The target is a bacteriocin immunity protein from Lactiplantibacillus.

Target sequence: MNKNDKTKRLMQQIDVAYNDPEVKQDAQVRADLLRYAMELDKNGNYLLIATKVNGMAMRVMRDHMHQPLQAINTLYTQTRPHLRILLGRGGS

Starting minibinder sequence: SILDAFIDVLAKFLDRRFPDKSLKIEIDIEDFEDVKSPEELIENIADVVAVQIVDKVNGDEDDEEKEEKYKKEILRLLRRYVRRQ

A model of the two together, with the target as the first chain:
Amino acid sequence: MNKNDKTKRLMQQIDVAYNDPEVKQDAQVRADLLRYAMELDKNGNYLLIATKVNGMAMRVMRDHMHQPLQAINTLYTQTRPHLRILLGRGGS
Amino acid sequence: SILDAFIDVLAKFLDRRFPDKSLKIEIDIEDFEDVKSPEELIENIADVVAVQIVDKVNGDEDDEEKEEKYKKEILRLLRRYVRRQ
Repeated sequence: MNKNDKTKRLMQQIDVAYNDPEVKQDAQVRADLLRYAMELDKNGNYLLIATKVNGMAMRVMRDHMHQPLQAINTLYTQTRPHLRILLGRGGS
Repeated sequence: SILDAFIDVLAKFLDRRFPDKSLKIEIDIEDFEDVKSPEELIENIADVVAVQIVDKVNGDEDDEEKEEKYKKEILRLLRRYVRRQ
């Protein structure tokens, strides 16, 4: 899959989460998703934006442990590295 | 490969820089296998790793100042490695 296809897929993934009814009730999460979508559209930097989206999703999942936003859990899984290599102590 | 070498150098750097942290920095090898320019590879790796360091050390929100700080440290490290080859 080339970078244009990965960028389009990431944009679609952000858009799905942005329009989720439960996500719509969380102004901060929705604002973050819009900001990442705009930055992705402006610069096309798939790797940077996917990494930031994954980090945001992880933080939202932590903050919503008692009332999960399923669309954000999905976004976290979608943006996590698929053929991953661990660096640092956690990778030993 | 040059990617394998960078991974080794980065792993040692993370152990030295954050000795009291259990950091799990993840990269997707597929995103880097087709990059042929050493400078593009270095830039891309530094971007991804710097963001993850801030996420996992700070834990709160994007901190572009700290991202840029860590990115510069990683760029210096990897460029020095390439220079010595």

Nothing here is measured: every structure and every effect on binding is a computed prediction.

## Leu10 and Pro19

Q: The binder's Leu10 packs against target Leu87, and the backbone of its Pro19 hydrogen-bonds to target Arg89. Do Leu10→Ile and Pro19→Phe compromise predicted recognition?

A: No, it is about the same, and the starting design remains the parent sequence. Ile10 still meets Leu87, as suits a similarly sized hydrophobic residue. Phe19 makes no lasting contact, suggesting that the hydrogen bond is dispensable.

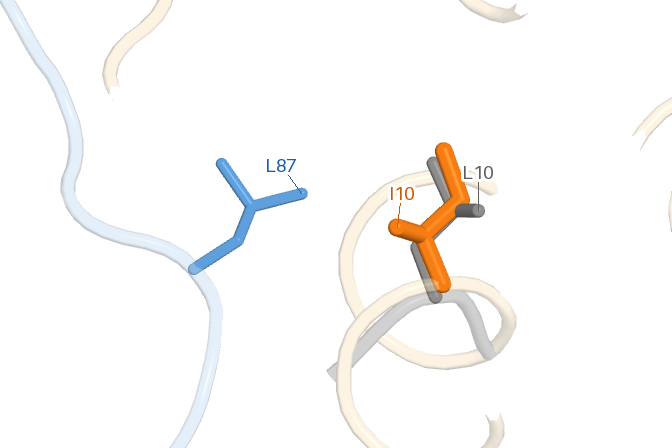
Leu10→Ile beside target Leu87, with the old side chain gray, the new one orange and target residues blue. These views use one predicted model apiece and draw its polar contacts as dashes; the description keeps to bonds found in a majority of the models.

## Lys24 and Val51

Q: Binder Lys24 grazes target Leu87, while Val51 rests on target Thr51 and Lys52. Would a candidate with Lys24→Ser and Val51→Glu be predicted to bind better or worse?

A: Far worse, with no reliable binding arrangement. Forcing a charge into Val51's packing site is a plausible cause, though Ser24 may contribute.

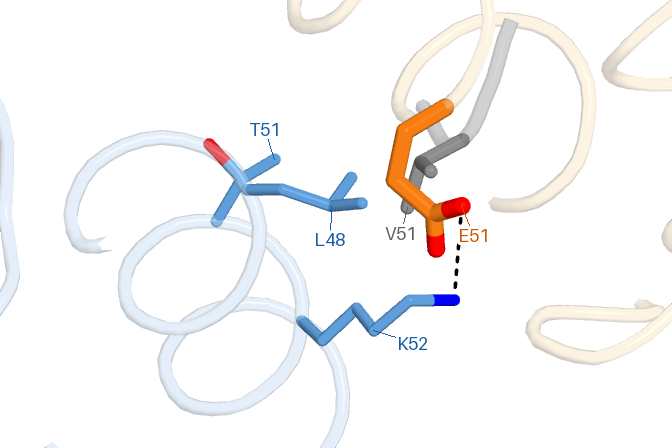
Val51→Glu with target Leu48, Thr51 and Lys52.

## Asp20 and Glu26

Q: Binder Asp20 brushes target Arg89. Glu26, on the binder's strand, forms salt bridges with target Arg80 and Arg84 and packs against Arg84 and Leu86. Is predicted binding lower or higher after Asp20→Gly and Glu26→Arg?

A: Lower. Gly20 only skims target Gly90 and Gly91. Arg26 packs on target Pro81 and Arg84 but brings positive charge close to Arg80 and Arg84. Binder Ile25 and Ile27 lose their backbone hydrogen bonds to the target while Leu23 gains one, so repulsion may be displacing the strand.

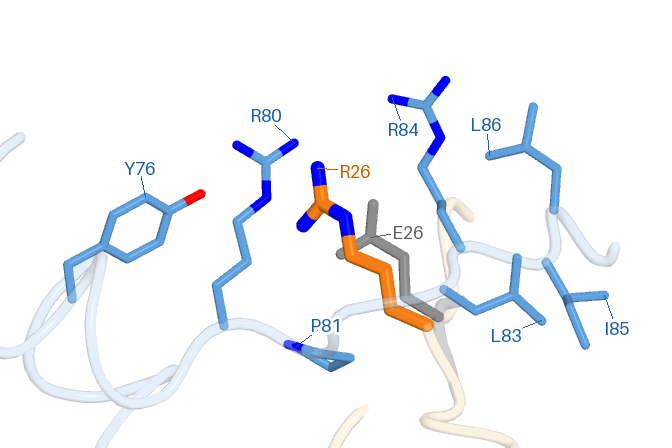
Glu26→Arg among target residues including Arg80, Arg84 and Leu86.

## Lys24 and Glu26

Q: Binder Lys24 lies at the edge of target Leu87, and Glu26 pairs with target Arg80 and Arg84. Do Lys24→Leu and Glu26→Val help or hurt predicted binding?

A: They hurt. Leu24 makes only glancing contact, Val26 packs on target Pro81, and binder Leu14 loses target Leu87 and Gly88. Valine suits strands but cannot form salt bridges, which may explain the decline.

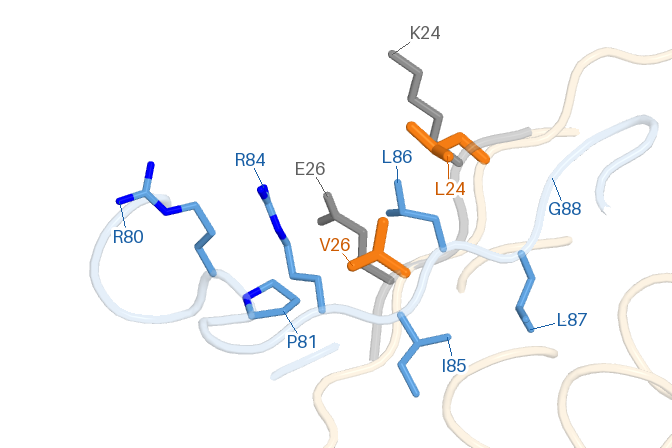
Glu26→Val and Lys24→Leu near target Arg80, Arg84, Leu86 and Leu87.

## Val49 and Asp55

Q: On the binder's second helix, Val49 just reaches target Leu87 and Asp55 forms a salt bridge with target Arg59. Do Val49→His and Asp55→Tyr compromise predicted recognition?

A: Yes, severely, and the binder's placement becomes uncertain. Tyrosine cannot supply the charge that complements Arg59, and histidine may fit poorly in valine's space. Either could be responsible.

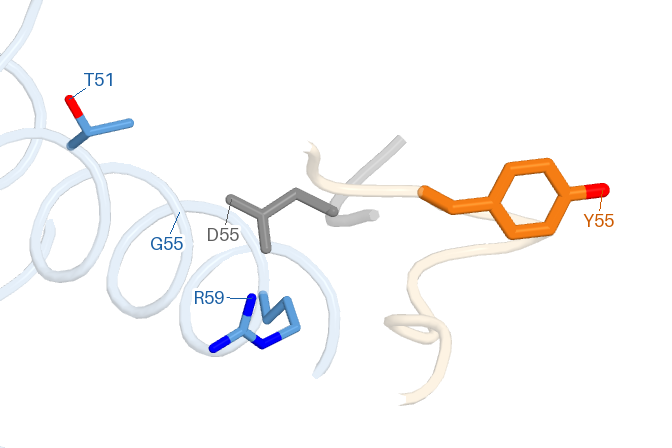
Asp55→Tyr, laid onto the earlier design's pose, with target Thr51, Gly55 and Arg59.

## Ala11 and Val48

Q: Binder Ala11 lightly touches target Gly88, and Val48 packs against target Leu47. Would the Ala11→Ser, Val48→His candidate be expected to bind better or worse than the parent sequence?

A: Much worse, and no convincing complex emerges. The likelier cause is that a larger, polar histidine matches Leu47 poorly, although the serine is not tested alone.

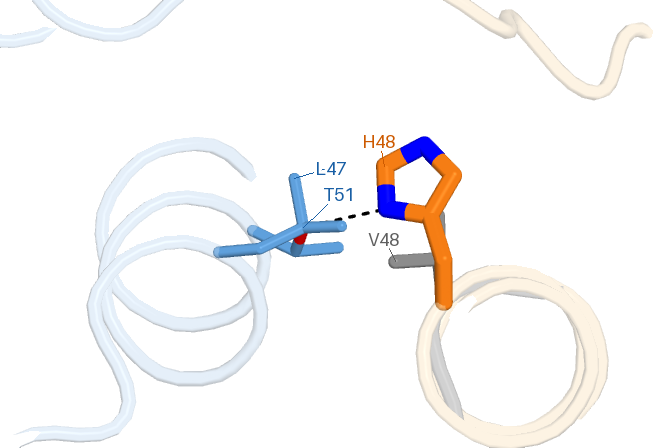
Val48→His with target Leu47 and Thr51.

## Ile25 and Gln52

Q: Binder Ile25 both packs against target Leu87 and shares a backbone hydrogen bond with it. Binder Gln52 grazes target Thr51. Is computed binding lower or higher after Ile25→Val and Gln52→Thr?

A: Lower, with no dependable placement on the target. Valine may be too short to pack well on Leu87, and threonine's branched side chain may unsettle the second helix.

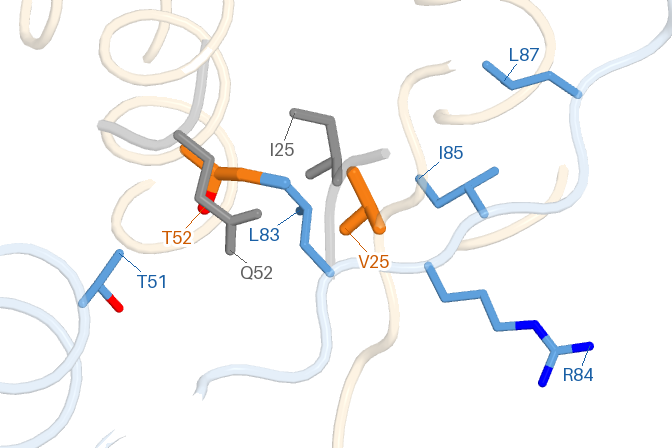
Ile25→Val and Gln52→Thr with target Thr51, Ile85, Leu87 and neighbors.

## Lys24 and Leu75

Q: Binder Lys24 makes only marginal contact with target Leu87, and Leu75, in the third helix, has no steady target partner. Do Lys24→Arg and Leu75→Met help or hurt in the prediction?

A: They help, and this candidate becomes the parent sequence. Arg24 packs against target Leu86 and Gly90 and hydrogen-bonds to Gly90's backbone, despite the like charge of target Arg80 nearby. Arginine's reach probably matters, though Met75, still without a partner, could act through the fold.

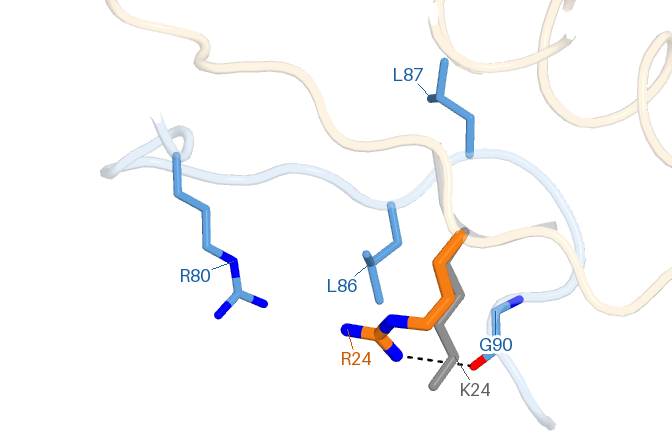
Lys24→Arg with target Arg80, Leu86, Leu87 and Gly90.

## Glu26 and Glu30

Q: Binder Glu26 retains its salt bridges to target Arg80 and Arg84, and Glu30 brushes target Leu83. Do Glu26→Lys and Glu30→Asn compromise predicted recognition?

A: Yes, greatly. Lys26 still packs on target Arg84 and Leu86, but its charge now matches Arg84's. Asn30 stays peripheral. As with Arg26, repulsion is the likely problem, and a new hydrogen bond from binder Asp15 to target Gly90 does not make up for it.

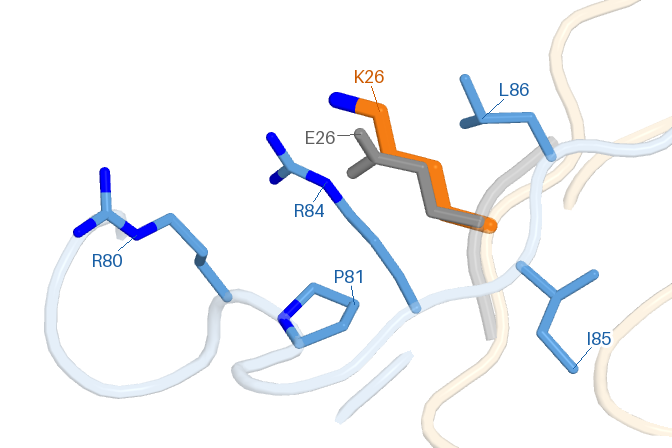
Glu26→Lys with target Arg80, Arg84, Leu86 and neighbors.

## Asp62 and Glu64

Q: Binder Asp62 forms salt bridges with target Arg35 and Lys52 and hydrogen-bonds to target Tyr36, but sits near the like-charged target Asp32. Binder Glu64 skims Lys52. Would Asp62→Pro with Glu64→Asp be predicted to bind better or worse?

A: Neither; about the same, so the parent sequence stays. Pro62 packs on target Arg59, Asp64 still skims Lys52, and binder Asp60 gains a salt bridge with target Arg62. These contacts and the relieved repulsion may offset the losses.

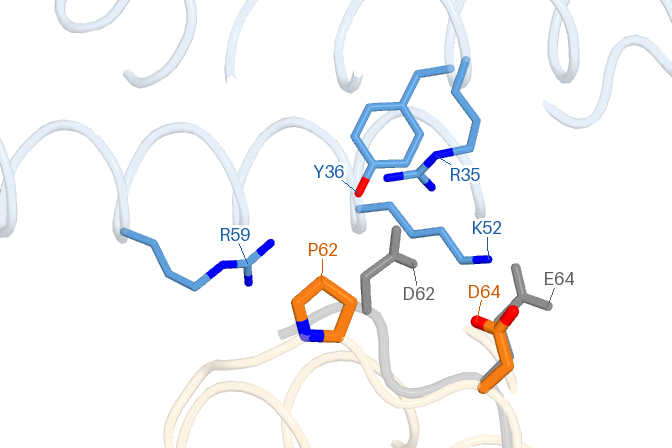
Asp62→Pro and Glu64→Asp with target Arg35, Tyr36, Lys52 and Arg59.

## Asp15 and Glu26

Q: Binder Asp15 packs and forms a salt bridge with target Arg89, while Glu26 engages target Arg80, Arg84 and Leu86. Is predicted binding lower or higher after Asp15→Gln and Glu26→Ser?

A: Lower. Gln15 hardly reaches Arg89, Ser26 keeps only packing on Arg84, and binder Arg24 loses Leu86. Removing both acids probably weakens attraction to this arginine-rich stretch.

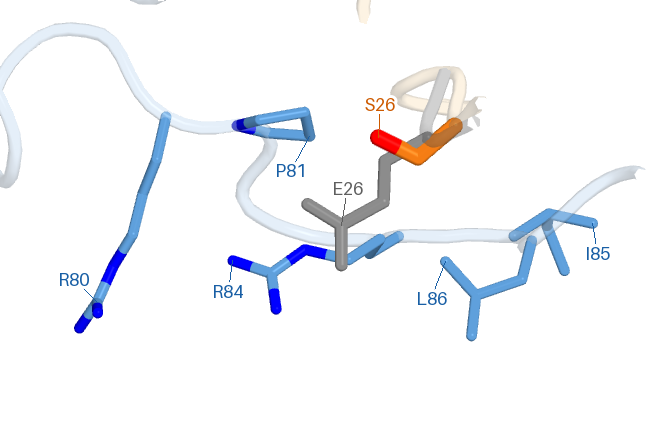
Glu26→Ser with target Arg80, Arg84, Leu86 and neighbors.

## Arg24 and Glu26

Q: Binder Arg24 packs on target Leu86 and Gly90 and hydrogen-bonds to the latter. Glu26 reaches both target Arg80 and Arg84. Do Arg24→Met and Glu26→Asp help or hurt modelled binding?

A: They hurt. Met24 keeps the packing but loses the hydrogen bond. Asp26 pairs with Arg84 and packs on target Pro81, but misses Arg80 and Leu86. Glutamate's length may therefore matter alongside its charge, though Met24 could explain the loss too.

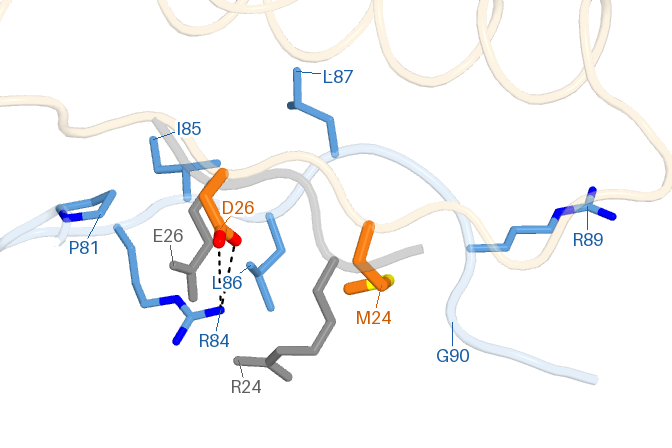
Glu26→Asp and Arg24→Met with target Pro81, Arg84, Leu86, Gly90 and neighbors.

## Leu10 and Val49

Q: Binder Leu10 packs on target Leu87, which Val49 also grazes. Do Leu10→Phe and Val49→Phe compromise predicted recognition?

A: Yes, badly, and the binder finds no trustworthy position. Since isoleucine is tolerated at position 10, the trouble is plausibly bulk: one or both rings may crowd Leu87 or the binder's own core.

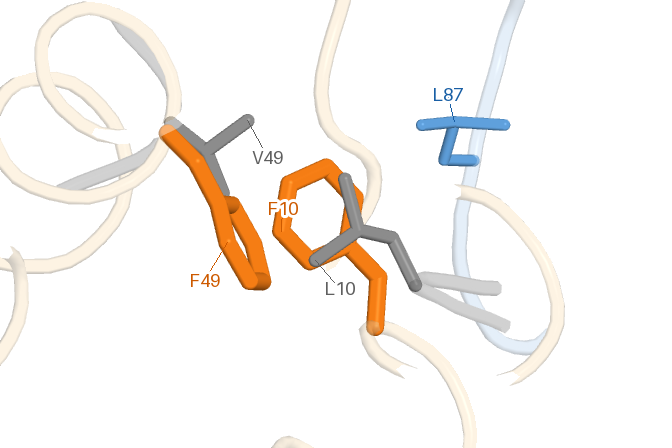
Leu10→Phe and Val49→Phe around target Leu87.

## Ala11 and Glu61

Q: Binder Ala11 brushes target Gly88, and Glu61, in a loop, packs and forms a salt bridge with target Arg59. Would the Ala11→Gly, Glu61→Pro candidate be expected to bind better or worse?

A: Better, and it becomes the parent sequence. Pro61 keeps only the packing, and Gly11 skims target Leu87 and Gly88. Binder Asp15 gains contacts with target Gly88 and Gly90, and Ile27 with Leu87, while Leu14 and Ile25 shed some packing and Glu26 loses target Arg80. Glycine may make room and proline may stiffen the loop, but the contacts leave the cause open.

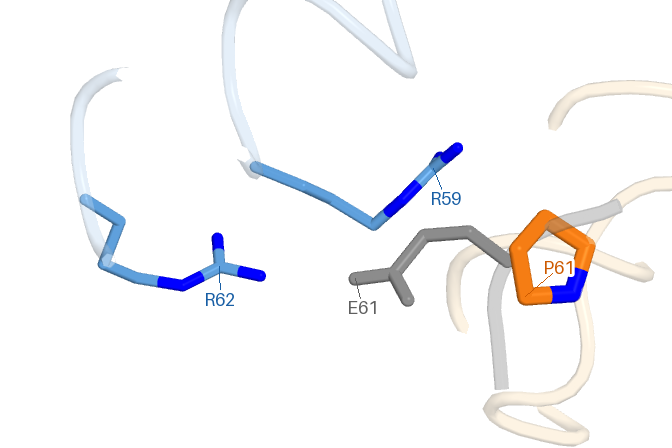
Glu61→Pro with target Arg59 and Arg62.

## Glu30 and Val48

Q: Binder Glu30 now packs on target Leu83, and Val48 on target Leu47. Is predicted binding lower or higher after Glu30→His and Val48→Ala?

A: Far lower, with no credible binding arrangement. Alanine may be too small to cover Leu47. Together with the His48 candidate, this suggests a need for a mid-sized hydrophobic side chain, although His30 may share the blame.

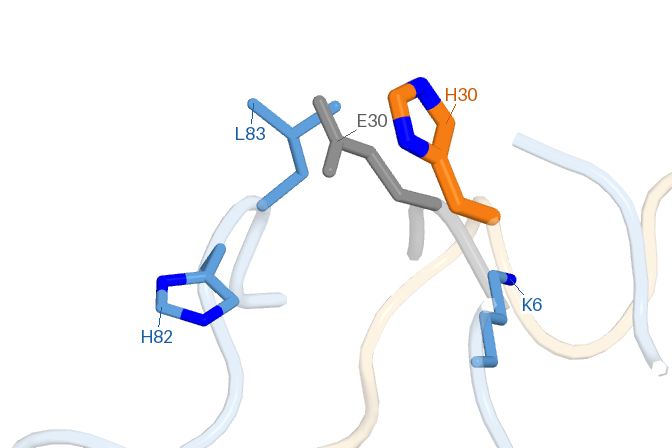
Glu30→His with target Lys6, His82 and Leu83.

## Leu10 and Ile29

Q: Binder Leu10 sits against target Leu87. Ile29 packs on target Leu83 and Ile85 and shares a backbone hydrogen bond with Leu83. Do Leu10→Lys and Ile29→Val help or hurt predicted binding?

A: They hurt considerably. Lys10 packs on target Gly88 instead of Leu87, and Val29 keeps the hydrogen bond but packs only on Ile85. Binder Asp15 and Glu26 also lose contacts, though Glu26 regains target Arg80. Thinner hydrophobic packing, with a charge in leucine's place, is the probable cause.

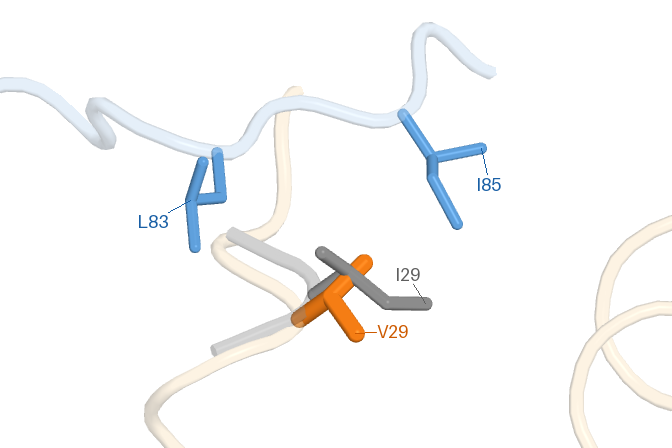
Ile29→Val with target Leu83 and Ile85.

## Glu30 and Glu67

Q: Binder Glu30 rests on target Leu83, and Glu67, in the third helix, forms a salt bridge with target Lys52. Do Glu30→Ala and Glu67→Phe compromise predicted recognition?

A: No, it improves, and both mutations are kept. Ala30 only grazes Leu83, while Phe67 packs on target Leu48. Binder Asp47 trades its Leu48 contact for a hydrogen bond to target Asn45, and Phe32 and Pro61 lose their packing. Covering a leucine with an aromatic ring may outweigh the lost salt bridge, though Ala30 could also contribute.

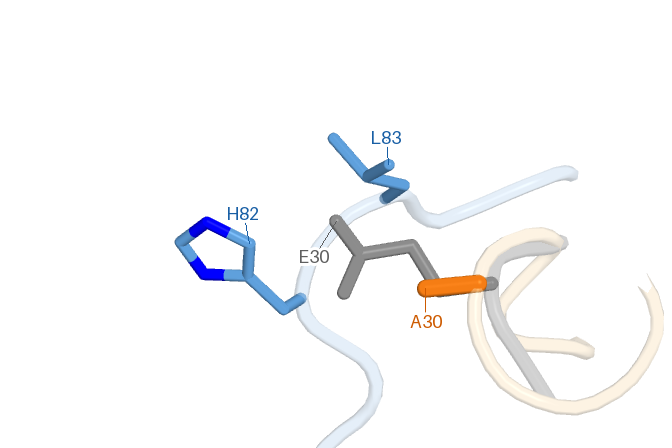
Glu30→Ala with target His82 and Leu83.

## What this target wants

The last candidate is the best overall, predicted to bind far better than the start, with a confidently modelled interface. It carries Ala11→Gly, Lys24→Arg, Glu30→Ala, Glu61→Pro, Glu67→Phe and Leu75→Met.

Final sequence: SILDAFIDVLGKFLDRRFPDKSLRIEIDIADFEDVKSPEELIENIADVVAVQIVDKVNGDPDDEEKFEKYKKEIMRLLRRYVRRQ

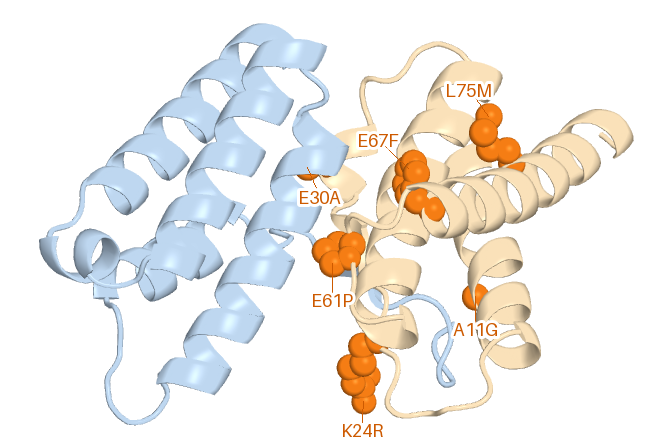
The final complex, with the target pale blue, the binder pale orange and side chains that differ from the start as orange spheres.

Because mutations come in pairs, each position's preference is an inference. The predictions favor a binder whose Ile25, Ile27 and Ile29 pair backbone to backbone with target Leu87, Ile85 and Leu83. Aliphatic side chains at binder positions 7, 10, 14, 27 and 29 cover target Ile85 and Leu87. On the target's helical face, binder Val48 covers Leu47, while Val51 and Phe67 cover Leu48.

Around these patches, the predictions favor binder Asp15 facing target Arg89, Asp55 facing target Arg59, and Arg24 lying against target Leu86. Every candidate that replaces binder Glu26 fares worse, although in the final complex it packs along target Arg84 to Leu86 without a salt bridge. The acids at binder positions 61, 62 and 67 appear replaceable.

What the predictions disfavor in the binder is positive charge at position 26, charged or polar residues at 10, 48 and 51, bulky rings at 10 and 49, and shorter side chains at 25, 29 and 48.